# Mutational analysis of a nanobody against an FeS cluster biogenesis domain-containing protein

The target was an FeS cluster biogenesis domain-containing protein from Bacillaceae.

Target sequence: MLSITDAAKTELQKRLNKSETKKFIRLQLRFSCWVKLKLTLDESIHPNDEEIIIDGLHFIIDKTQLHYFNNNQIDYVPDQTGFMEFVAEAV

Starting nanobody (VHH), numbered sequentially along the chain: QLQLVESGGGLVQAGGSLRLSCTASGSVLEEGWFRQGPGKEREFVAVIHIEDGSTYYVDSVKGRFTISRDNAKNTLYLQMNSLKSEDTAVYYCAASRYRSASGRYYWGKGTRVTVSS

A model of the two together, with the target as the first chain:
Amino acid sequence: MLSITDAAKTELQKRLNKSETKKFIRLQLRFSCWVKLKLTLDESIHPNDEEIIIDGLHFIIDKTQLHYFNNNQIDYVPDQTGFMEFVAEAV
Amino acid sequence: QLQLVESGGGLVQAGGSLRLSCTASGSVLEEGWFRQGPGKEREFVAVIHIEDGSTYYVDSVKGRFTISRDNAKNTLYLQMNSLKSEDTAVYYCAASRYRSASGRYYWGKGTRVTVSS
């Protein structure tokens, strides 16, 4: 089950409220020599996406990547330099 | 605080084999090996993603090195075969407990591998 912290929910709500057209939060894992999370706002669901609704927030994830988010929590925390970023953490 | 402890390094003749181990003190999402040769920058060697077992290797070690994991022991392995002098380096275990855009890794102290001709 995918979950979200209050910090991440608040920040995502802020970003969604600033957009006139983007209603979805796209979660994507980028695989090269490192696995990284890419979180973006999107205005549409693609045919290969799965939609997950958490606390009124609409997440979309490519079906082939959905299993990587099992038992993950989305959080909004500072990185090593202090800049805030979204993370997906296994819980 | 996640801790990573490597072992298994040493001196080996070219063409020989060596197995490195890394024990993690907690849960991880992906775990891998990096190495730093004399006078060089640290470079990626191999990674395993815990959830699905998928693996990635740098081209220079493909077919010679095998990454694997014993999840019950929380221990990562690197089987190194057909070793070359170019494989001489300090090998570091690295792990991630979460995924992010910036890439956030915990690092072991490293174990030295020396390949002699």

All structures and binding effects described here were predicted by computation, not measured in a laboratory.

## 1. E30->A

With E30->A, the binder was predicted to bind less avidly than the starting design, which served as the first reference. Binder E30 had rested against target V35, whereas the variant could not be placed on the target with confidence. Shortening the side chain may have removed support that this version of the interface needed.

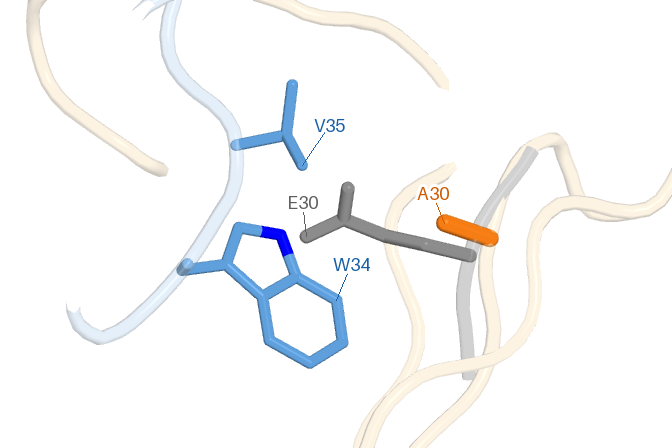
E30->A beside target W34 and V35, with the old side chain in gray, the new one in orange and target residues in blue. Throughout, dashed lines are the polar contacts of just the one model drawn; a bond that most other predictions lack is treated as absent in the text.

## 2. H49->Y and G103->W

The H49->Y, G103->W variant was computed to bind less strongly than the reference. Binder H49 had contacted target F31 and V35, while G103 had only grazed target K36. No reliable binding mode emerged for the variant. Either larger ring could have crowded the interface, and neither mutation was kept.

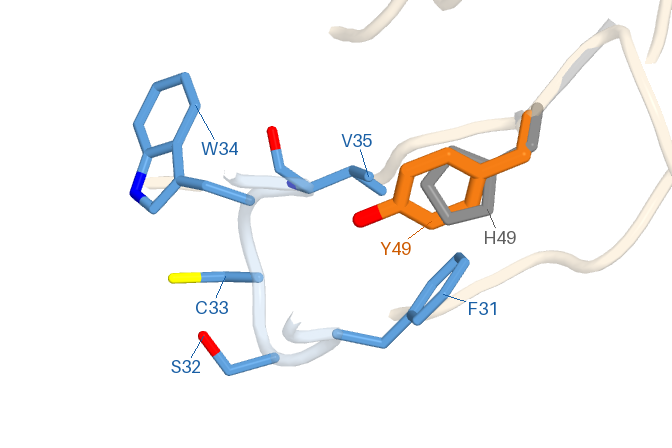
H49->Y near target F31, S32, C33, W34 and V35, with the variant superimposed on the reference pose.

## 3. R99->W and Y105->L

R99->W and Y105->L gave a binder expected to be on par with the reference. Binder W99 preserved the arginine's contacts with target L29 and V35 and its backbone hydrogen bond with A88, and also reached target Y68. Binder L105 lay against target W34, as the tyrosine had. The added contact brought no evident net benefit, and the reference stood.

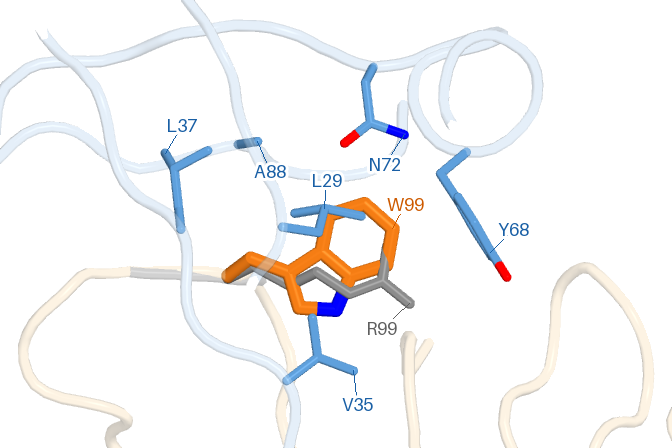
R99->W among target L29, V35, L37, Y68, N72 and A88.

## 4. R99->Y and G103->N

Introducing R99->Y and G103->N improved predicted binding. Binder Y99 retained the contacts with target L29 and V35 and the backbone bond with A88, adding packing against Y68 and A88. Binder N103 hydrogen-bonded to target K36, which the glycine had scarcely reached. Elsewhere, binder V47 met target C33, binder H49 bonded to the C33 backbone, and binder E51 touched target H67.

An aromatic ring plausibly suited the largely nonpolar patch, and an amide can accept a hydrogen bond from lysine, but the two contributions were not separated. This variant became the reference.

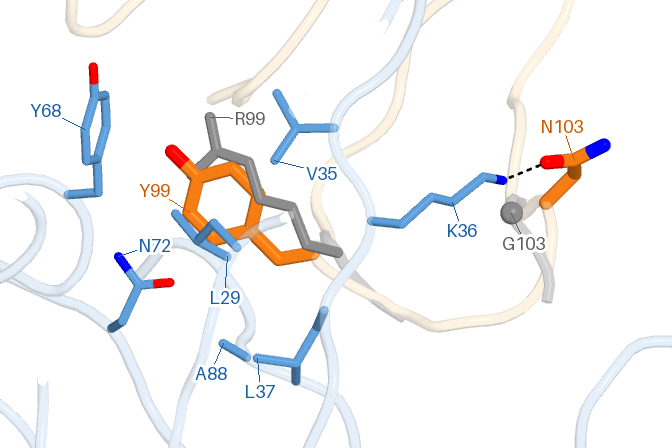
R99->Y and G103->N with target L29, V35, K36, L37, Y68, N72 and A88.

## 5. Y56->K and S96->G

With Y56->K and S96->G, the binder was predicted to hold the target much as before. Binder Y56 had touched target S32 and C33, whereas K56 reached only S32. Glycine at 96, like serine, just brushed target W34. New contacts from binder A94 to target W34 and from binder Y105 to target K36 may have offset those that binder V47 and H49 lost with target C33. The reference was unchanged.

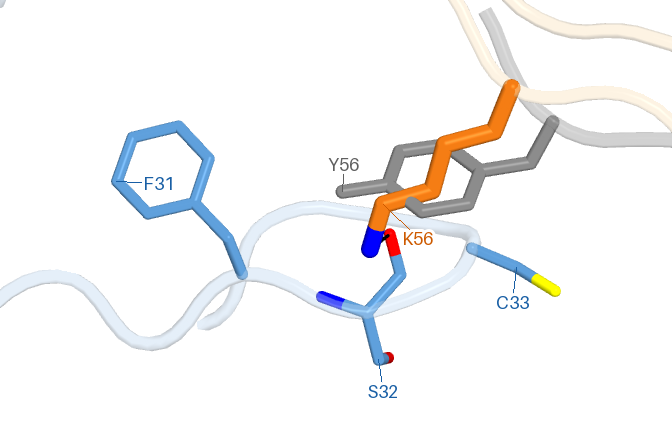
Y56->K beside target F31, S32 and C33.

## 6. Y98->W

The Y98->W variant was computed to bind more strongly than the reference and replaced it. Both rings lay against target V87 and E89, but the larger indole may have covered the valine and the aliphatic part of the glutamate more fully. Binder A94 also gained contact with target W34, while binder R104 lost its packing against target E85.

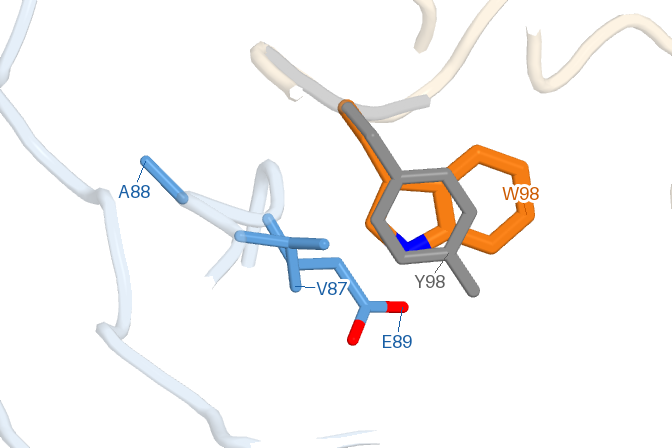
Y98->W alongside target V87, A88 and E89.

## 7. V47->Y and A101->P

V47->Y and A101->P yielded what was predicted to be a better binder than the reference. Binder Y47 kept the valine's contacts with target C33 and W34 and added a hydrogen bond to the C33 backbone. Binder A101 had only skimmed target K36, L37 and E85, whereas P101 settled against E85. Binder H49 lost contact with target V35.

The tyrosine's reach and hydroxyl, a loop stiffened by proline, or both could account for the gain. Both mutations were carried forward.

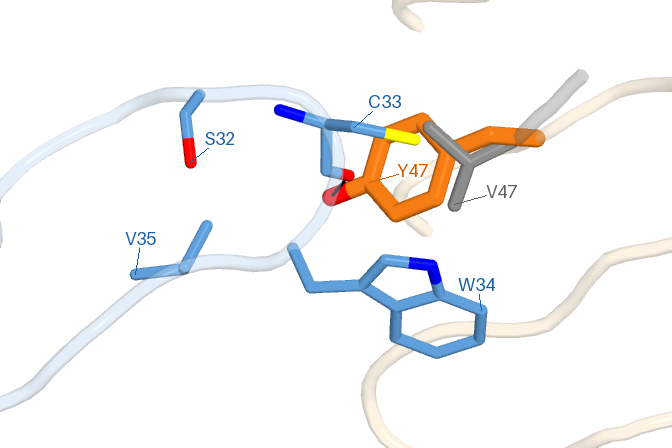
V47->Y next to target S32, C33, W34 and V35.

## 8. D52->E and Y99->N

Introducing D52->E and Y99->N produced a steep decline in predicted binding. Binder D52 had touched and hydrogen-bonded to target Y68, while binder Y99 had engaged target L29, V35, Y68 and A88. The variant had no dependable modelled position. A small polar amide probably could not replace the ring on this nonpolar surface, although the longer acid might also have upset the bond to Y68. Both mutations were discarded.

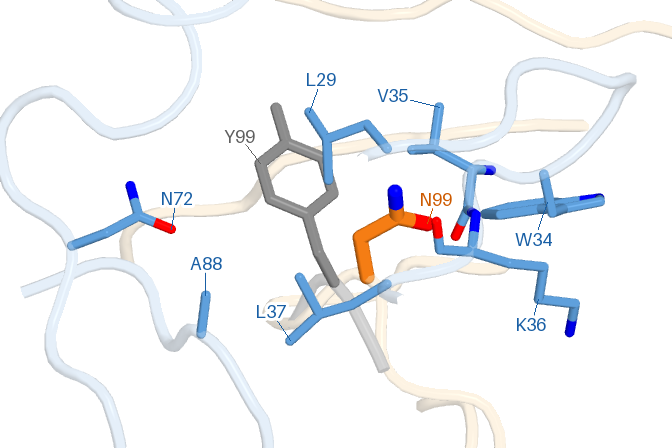
Y99->N among target L29, W34, V35, K36, L37, N72 and A88, with the variant overlaid on the reference pose.

## 9. E30->I and R97->I

With E30->I and R97->I, the binder was expected to bind far less avidly. Binder E30 had contacted target W34 and V35 and hydrogen-bonded to the V35 backbone. Binder R97 had formed a salt bridge with target E89 and two hydrogen bonds with the A90 backbone. Isoleucine offers neither charge nor side-chain hydrogen bonding, which may explain the decline, but the variant's placement was too uncertain to assign contacts. The reference was retained.

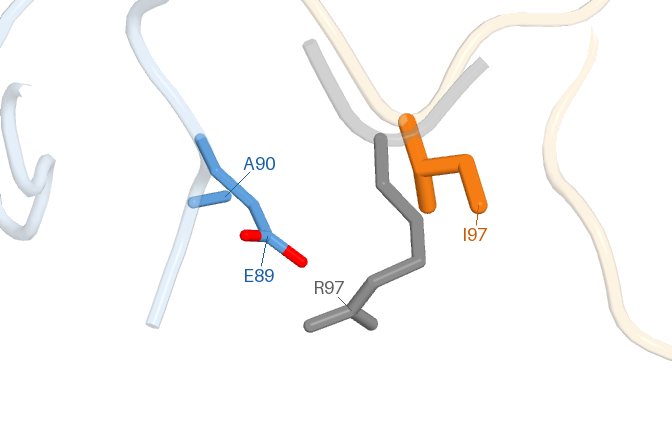
R97->I near target E89 and A90.

## 10. E51->Y and S96->L

The E51->Y, S96->L variant was computed to bind much less strongly than the reference and was dropped. Binder position 51 exchanged contacts with target H67 and Y68 for one with N70, and binder L96 pressed against target W34, which serine had hardly touched. Binder E30 and R97 each lost a hydrogen bond to the target backbone, at V35 and A90 respectively, and binder R104 moved from target V87 to D79. Added bulk at either site may have displaced the binder.

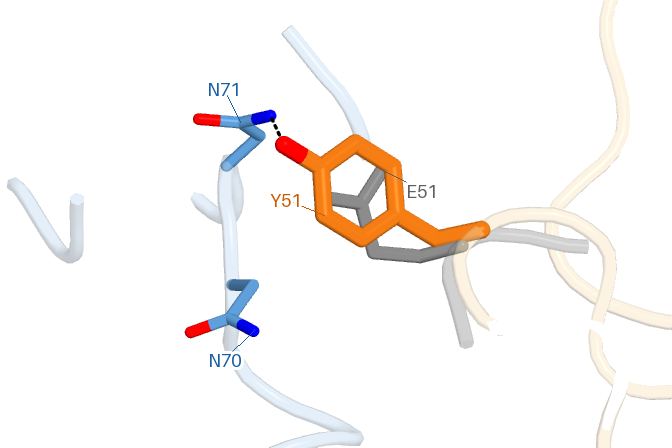
E51->Y near target N70 and N71, with the reference binder superimposed on the variant's pose.

## 11. L29->F and E30->Q

L29->F and E30->Q made for a poorer predicted binder than the reference. Binder F29 extended the leucine's contact with target A90 to N72 and E89. Binder Q30 reproduced the glutamate's contacts with target W34 and V35, including the hydrogen bond. These contacts did not explain the decline, and neither mutation was kept.

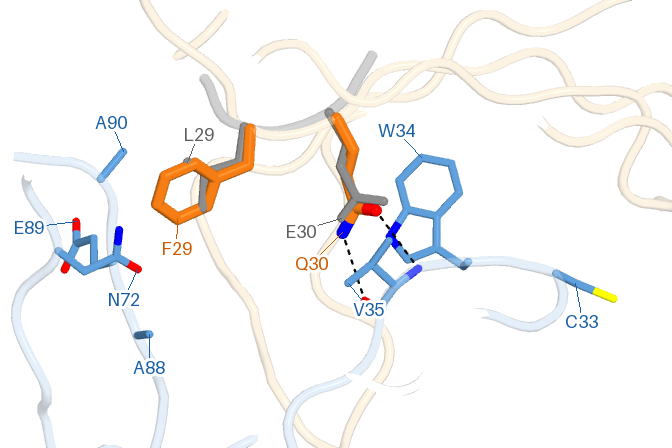
L29->F and E30->Q with target C33, W34, V35, N72, A88, E89 and A90.

## 12. S96->T

Introducing S96->T alone caused a large fall in predicted binding, leaving the reference in place. Binder T96 sat directly against target W34, where serine had made only glancing contact. Threonine retains a hydroxyl, so its extra methyl group was the likely cause. Limited room beside W34 would also fit the tolerated glycine in variant 5 and the unfavorable leucine-containing variant 10.

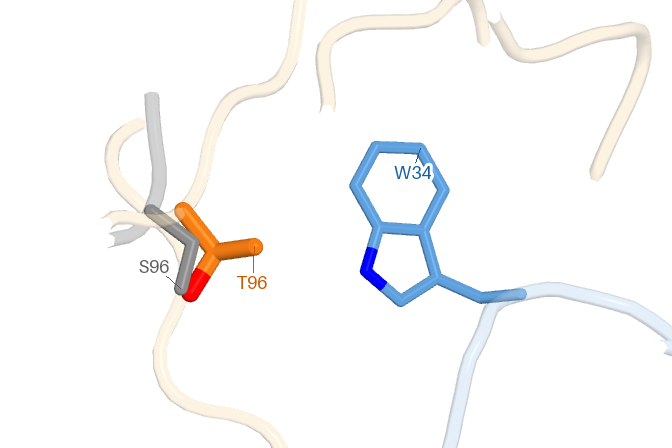
S96->T beside target W34.

## 13. E30->A and E51->P

With E30->A and E51->P, the binder was predicted to bind more avidly, and it became the reference. Binder A30 kept contact with target W34 but gave up V35, and binder P51 kept target Y68 but gave up H67. Binder F44 gained contact with target W34, while binder Y47 now touched target V35 and bonded to its backbone. Binder L29 and R97 lost their interactions with target A90.

E30->A alone had been unfavorable in variant 1. Here Y47, absent from that design, may have taken over the glutamate's role at target V35, although the proline could equally have driven the gain.

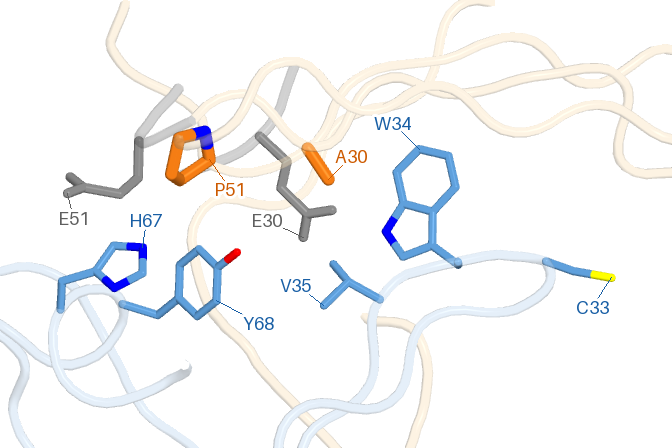
E30->A and E51->P with target C33, W34, V35, H67 and Y68.

## 14. P101->V and Y105->I

The P101->V, Y105->I variant was computed to bind about as strongly as the reference and was not adopted. Whereas binder P101 had rested on target E85, V101 contacted target L37 and F86 and used its backbone to hydrogen-bond with E85 and F86. Binder I105 stayed against target W34. That tryptophan gained binder A94 as a partner but lost binder F44, and binder H49 left target V35, so gains and losses may have cancelled.

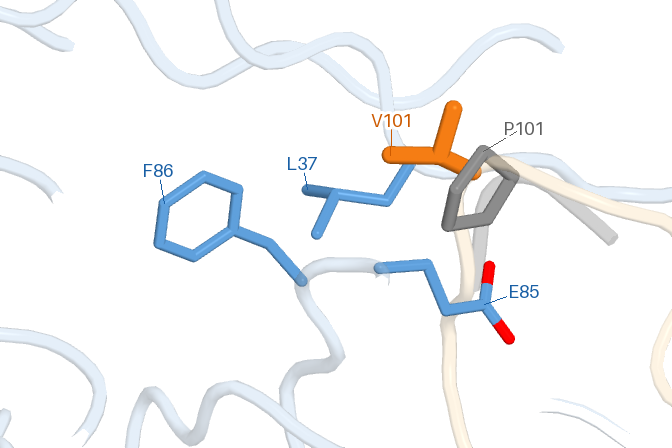
P101->V near target L37, E85 and F86.

## 15. S100->Y

S100->Y gave a binder expected to outperform the reference, and it was carried forward. Like serine, binder Y100 formed a main-chain hydrogen bond with target L37 and lay against V87. Hydrogen bonds from the binder S102 backbone to target E85 and from binder R104 to the target P78 backbone were lost. The ring may have buried more of V87, but the contacts alone did not account for the improvement.

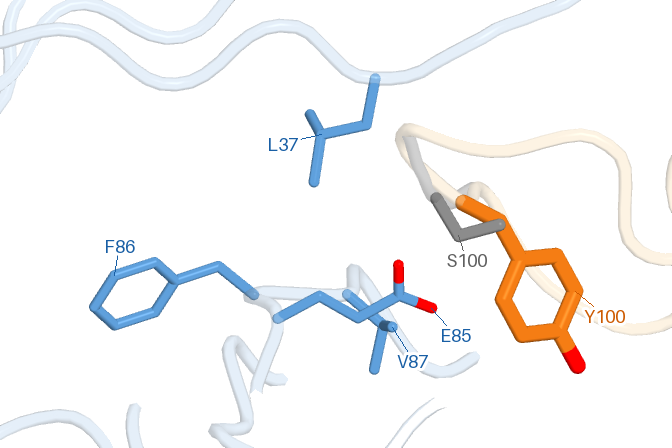
S100->Y among target L37, E85, F86 and V87.

## 16. E31->L

Introducing E31->L brought no appreciable shift in predicted binding, and the reference stood. Both glutamate and leucine at binder position 31 only skirted target W34, suggesting that neither contributed much directly to the interface.

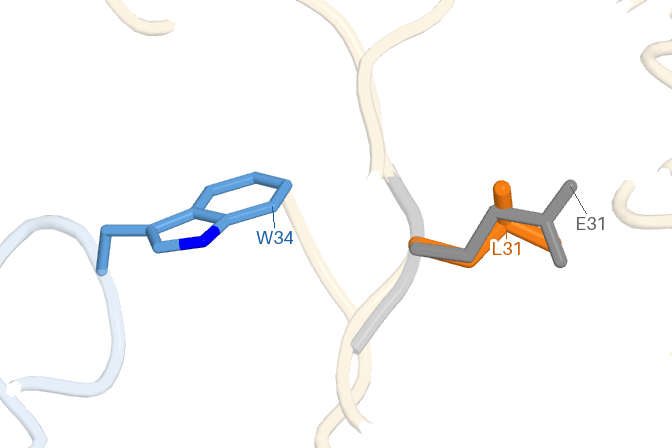
E31->L near target W34.

## 17. E31->D and P101->R

With E31->D and P101->R, the binder was predicted to bind far less avidly. Binder E31 had been marginal to target W34, and binder P101 had contacted target E85. No trustworthy complex was obtained for the variant. Alanine, proline and valine had all been accommodated at 101, so a long, charged arginine may have fitted poorly despite the nearby acid. An effect of the aspartate could not be excluded, and neither mutation was kept.

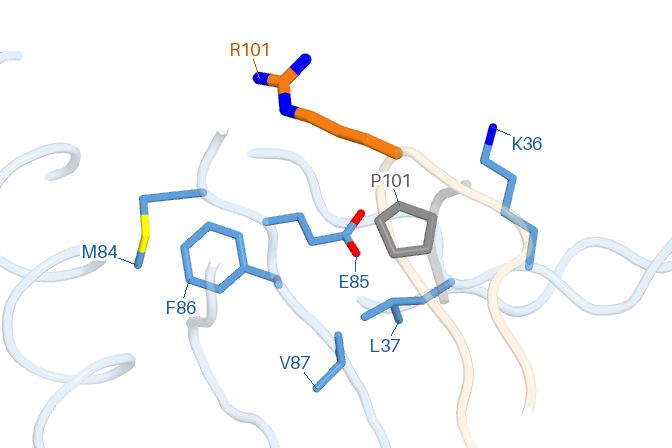
P101->R among target K36, L37, M84, E85, F86 and V87.

## Final design and target preferences

Variant 15 was the best overall, combining E30->A, V47->Y, E51->P, Y98->W, R99->Y, S100->Y, A101->P and G103->N. It was predicted to bind far better than the starting design, and its interface was modelled with confidence.

Final sequence: QLQLVESGGGLVQAGGSLRLSCTASGSVLAEGWFRQGPGKEREFVAYIHIPDGSTYYVDSVKGRFTISRDNAKNTLYLQMNSLKSEDTAVYYCAASRWYYPSNRYYWGKGTRVTVSS

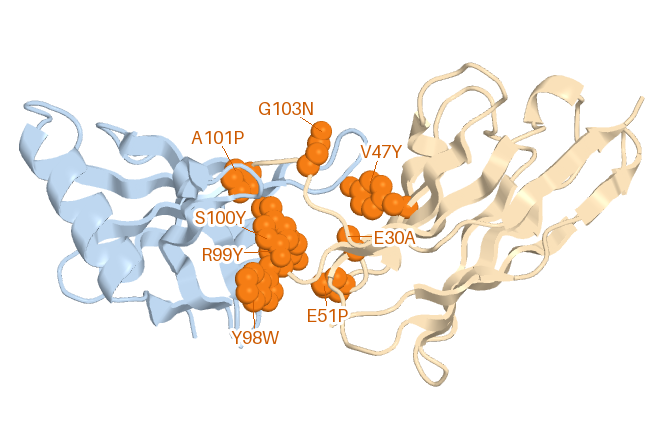
The whole final complex, with the target in pale blue, the binder in pale orange and side chains that differ from the start as orange spheres.

The predictions favored an aromatic run at binder positions 98 to 100. W98 covered target V87 and E89, Y99 covered target L29, V35 and A88, and Y100 lay on target V87, with main-chain hydrogen bonds to target A88 and L37 anchoring the segment. A compact residue suited binder position 101. Polar side chains followed it, with S102 and R104 engaging target E85 and N103 engaging target K36.

Around the target loop from F31 to V35, the predictions favored mainly aromatic packing. Binder A30, F34, F44, Y47 and Y105 surrounded target W34, and Y47 also bonded to the target backbone at F31 and V35. Variants with leucine or isoleucine at 105 were tolerated. Binder position 96 appeared to need a very small residue, and its serine hydrogen-bonded to W34 in the final model. Nearby, binder H49 and Y56 contacted target F31, and binder D52 bonded to target Y68.

The predictions argued most directly against enlarging position 96. They also disfavored variants with a small polar residue at 99, arginine at 101, isoleucine in place of R97, or larger rings at 49 and 103, although each of these was tested only alongside a second mutation. Additional contacts did not reliably improve predicted binding, and the outcome of a variant carrying E30->A depended on the residues that accompanied it.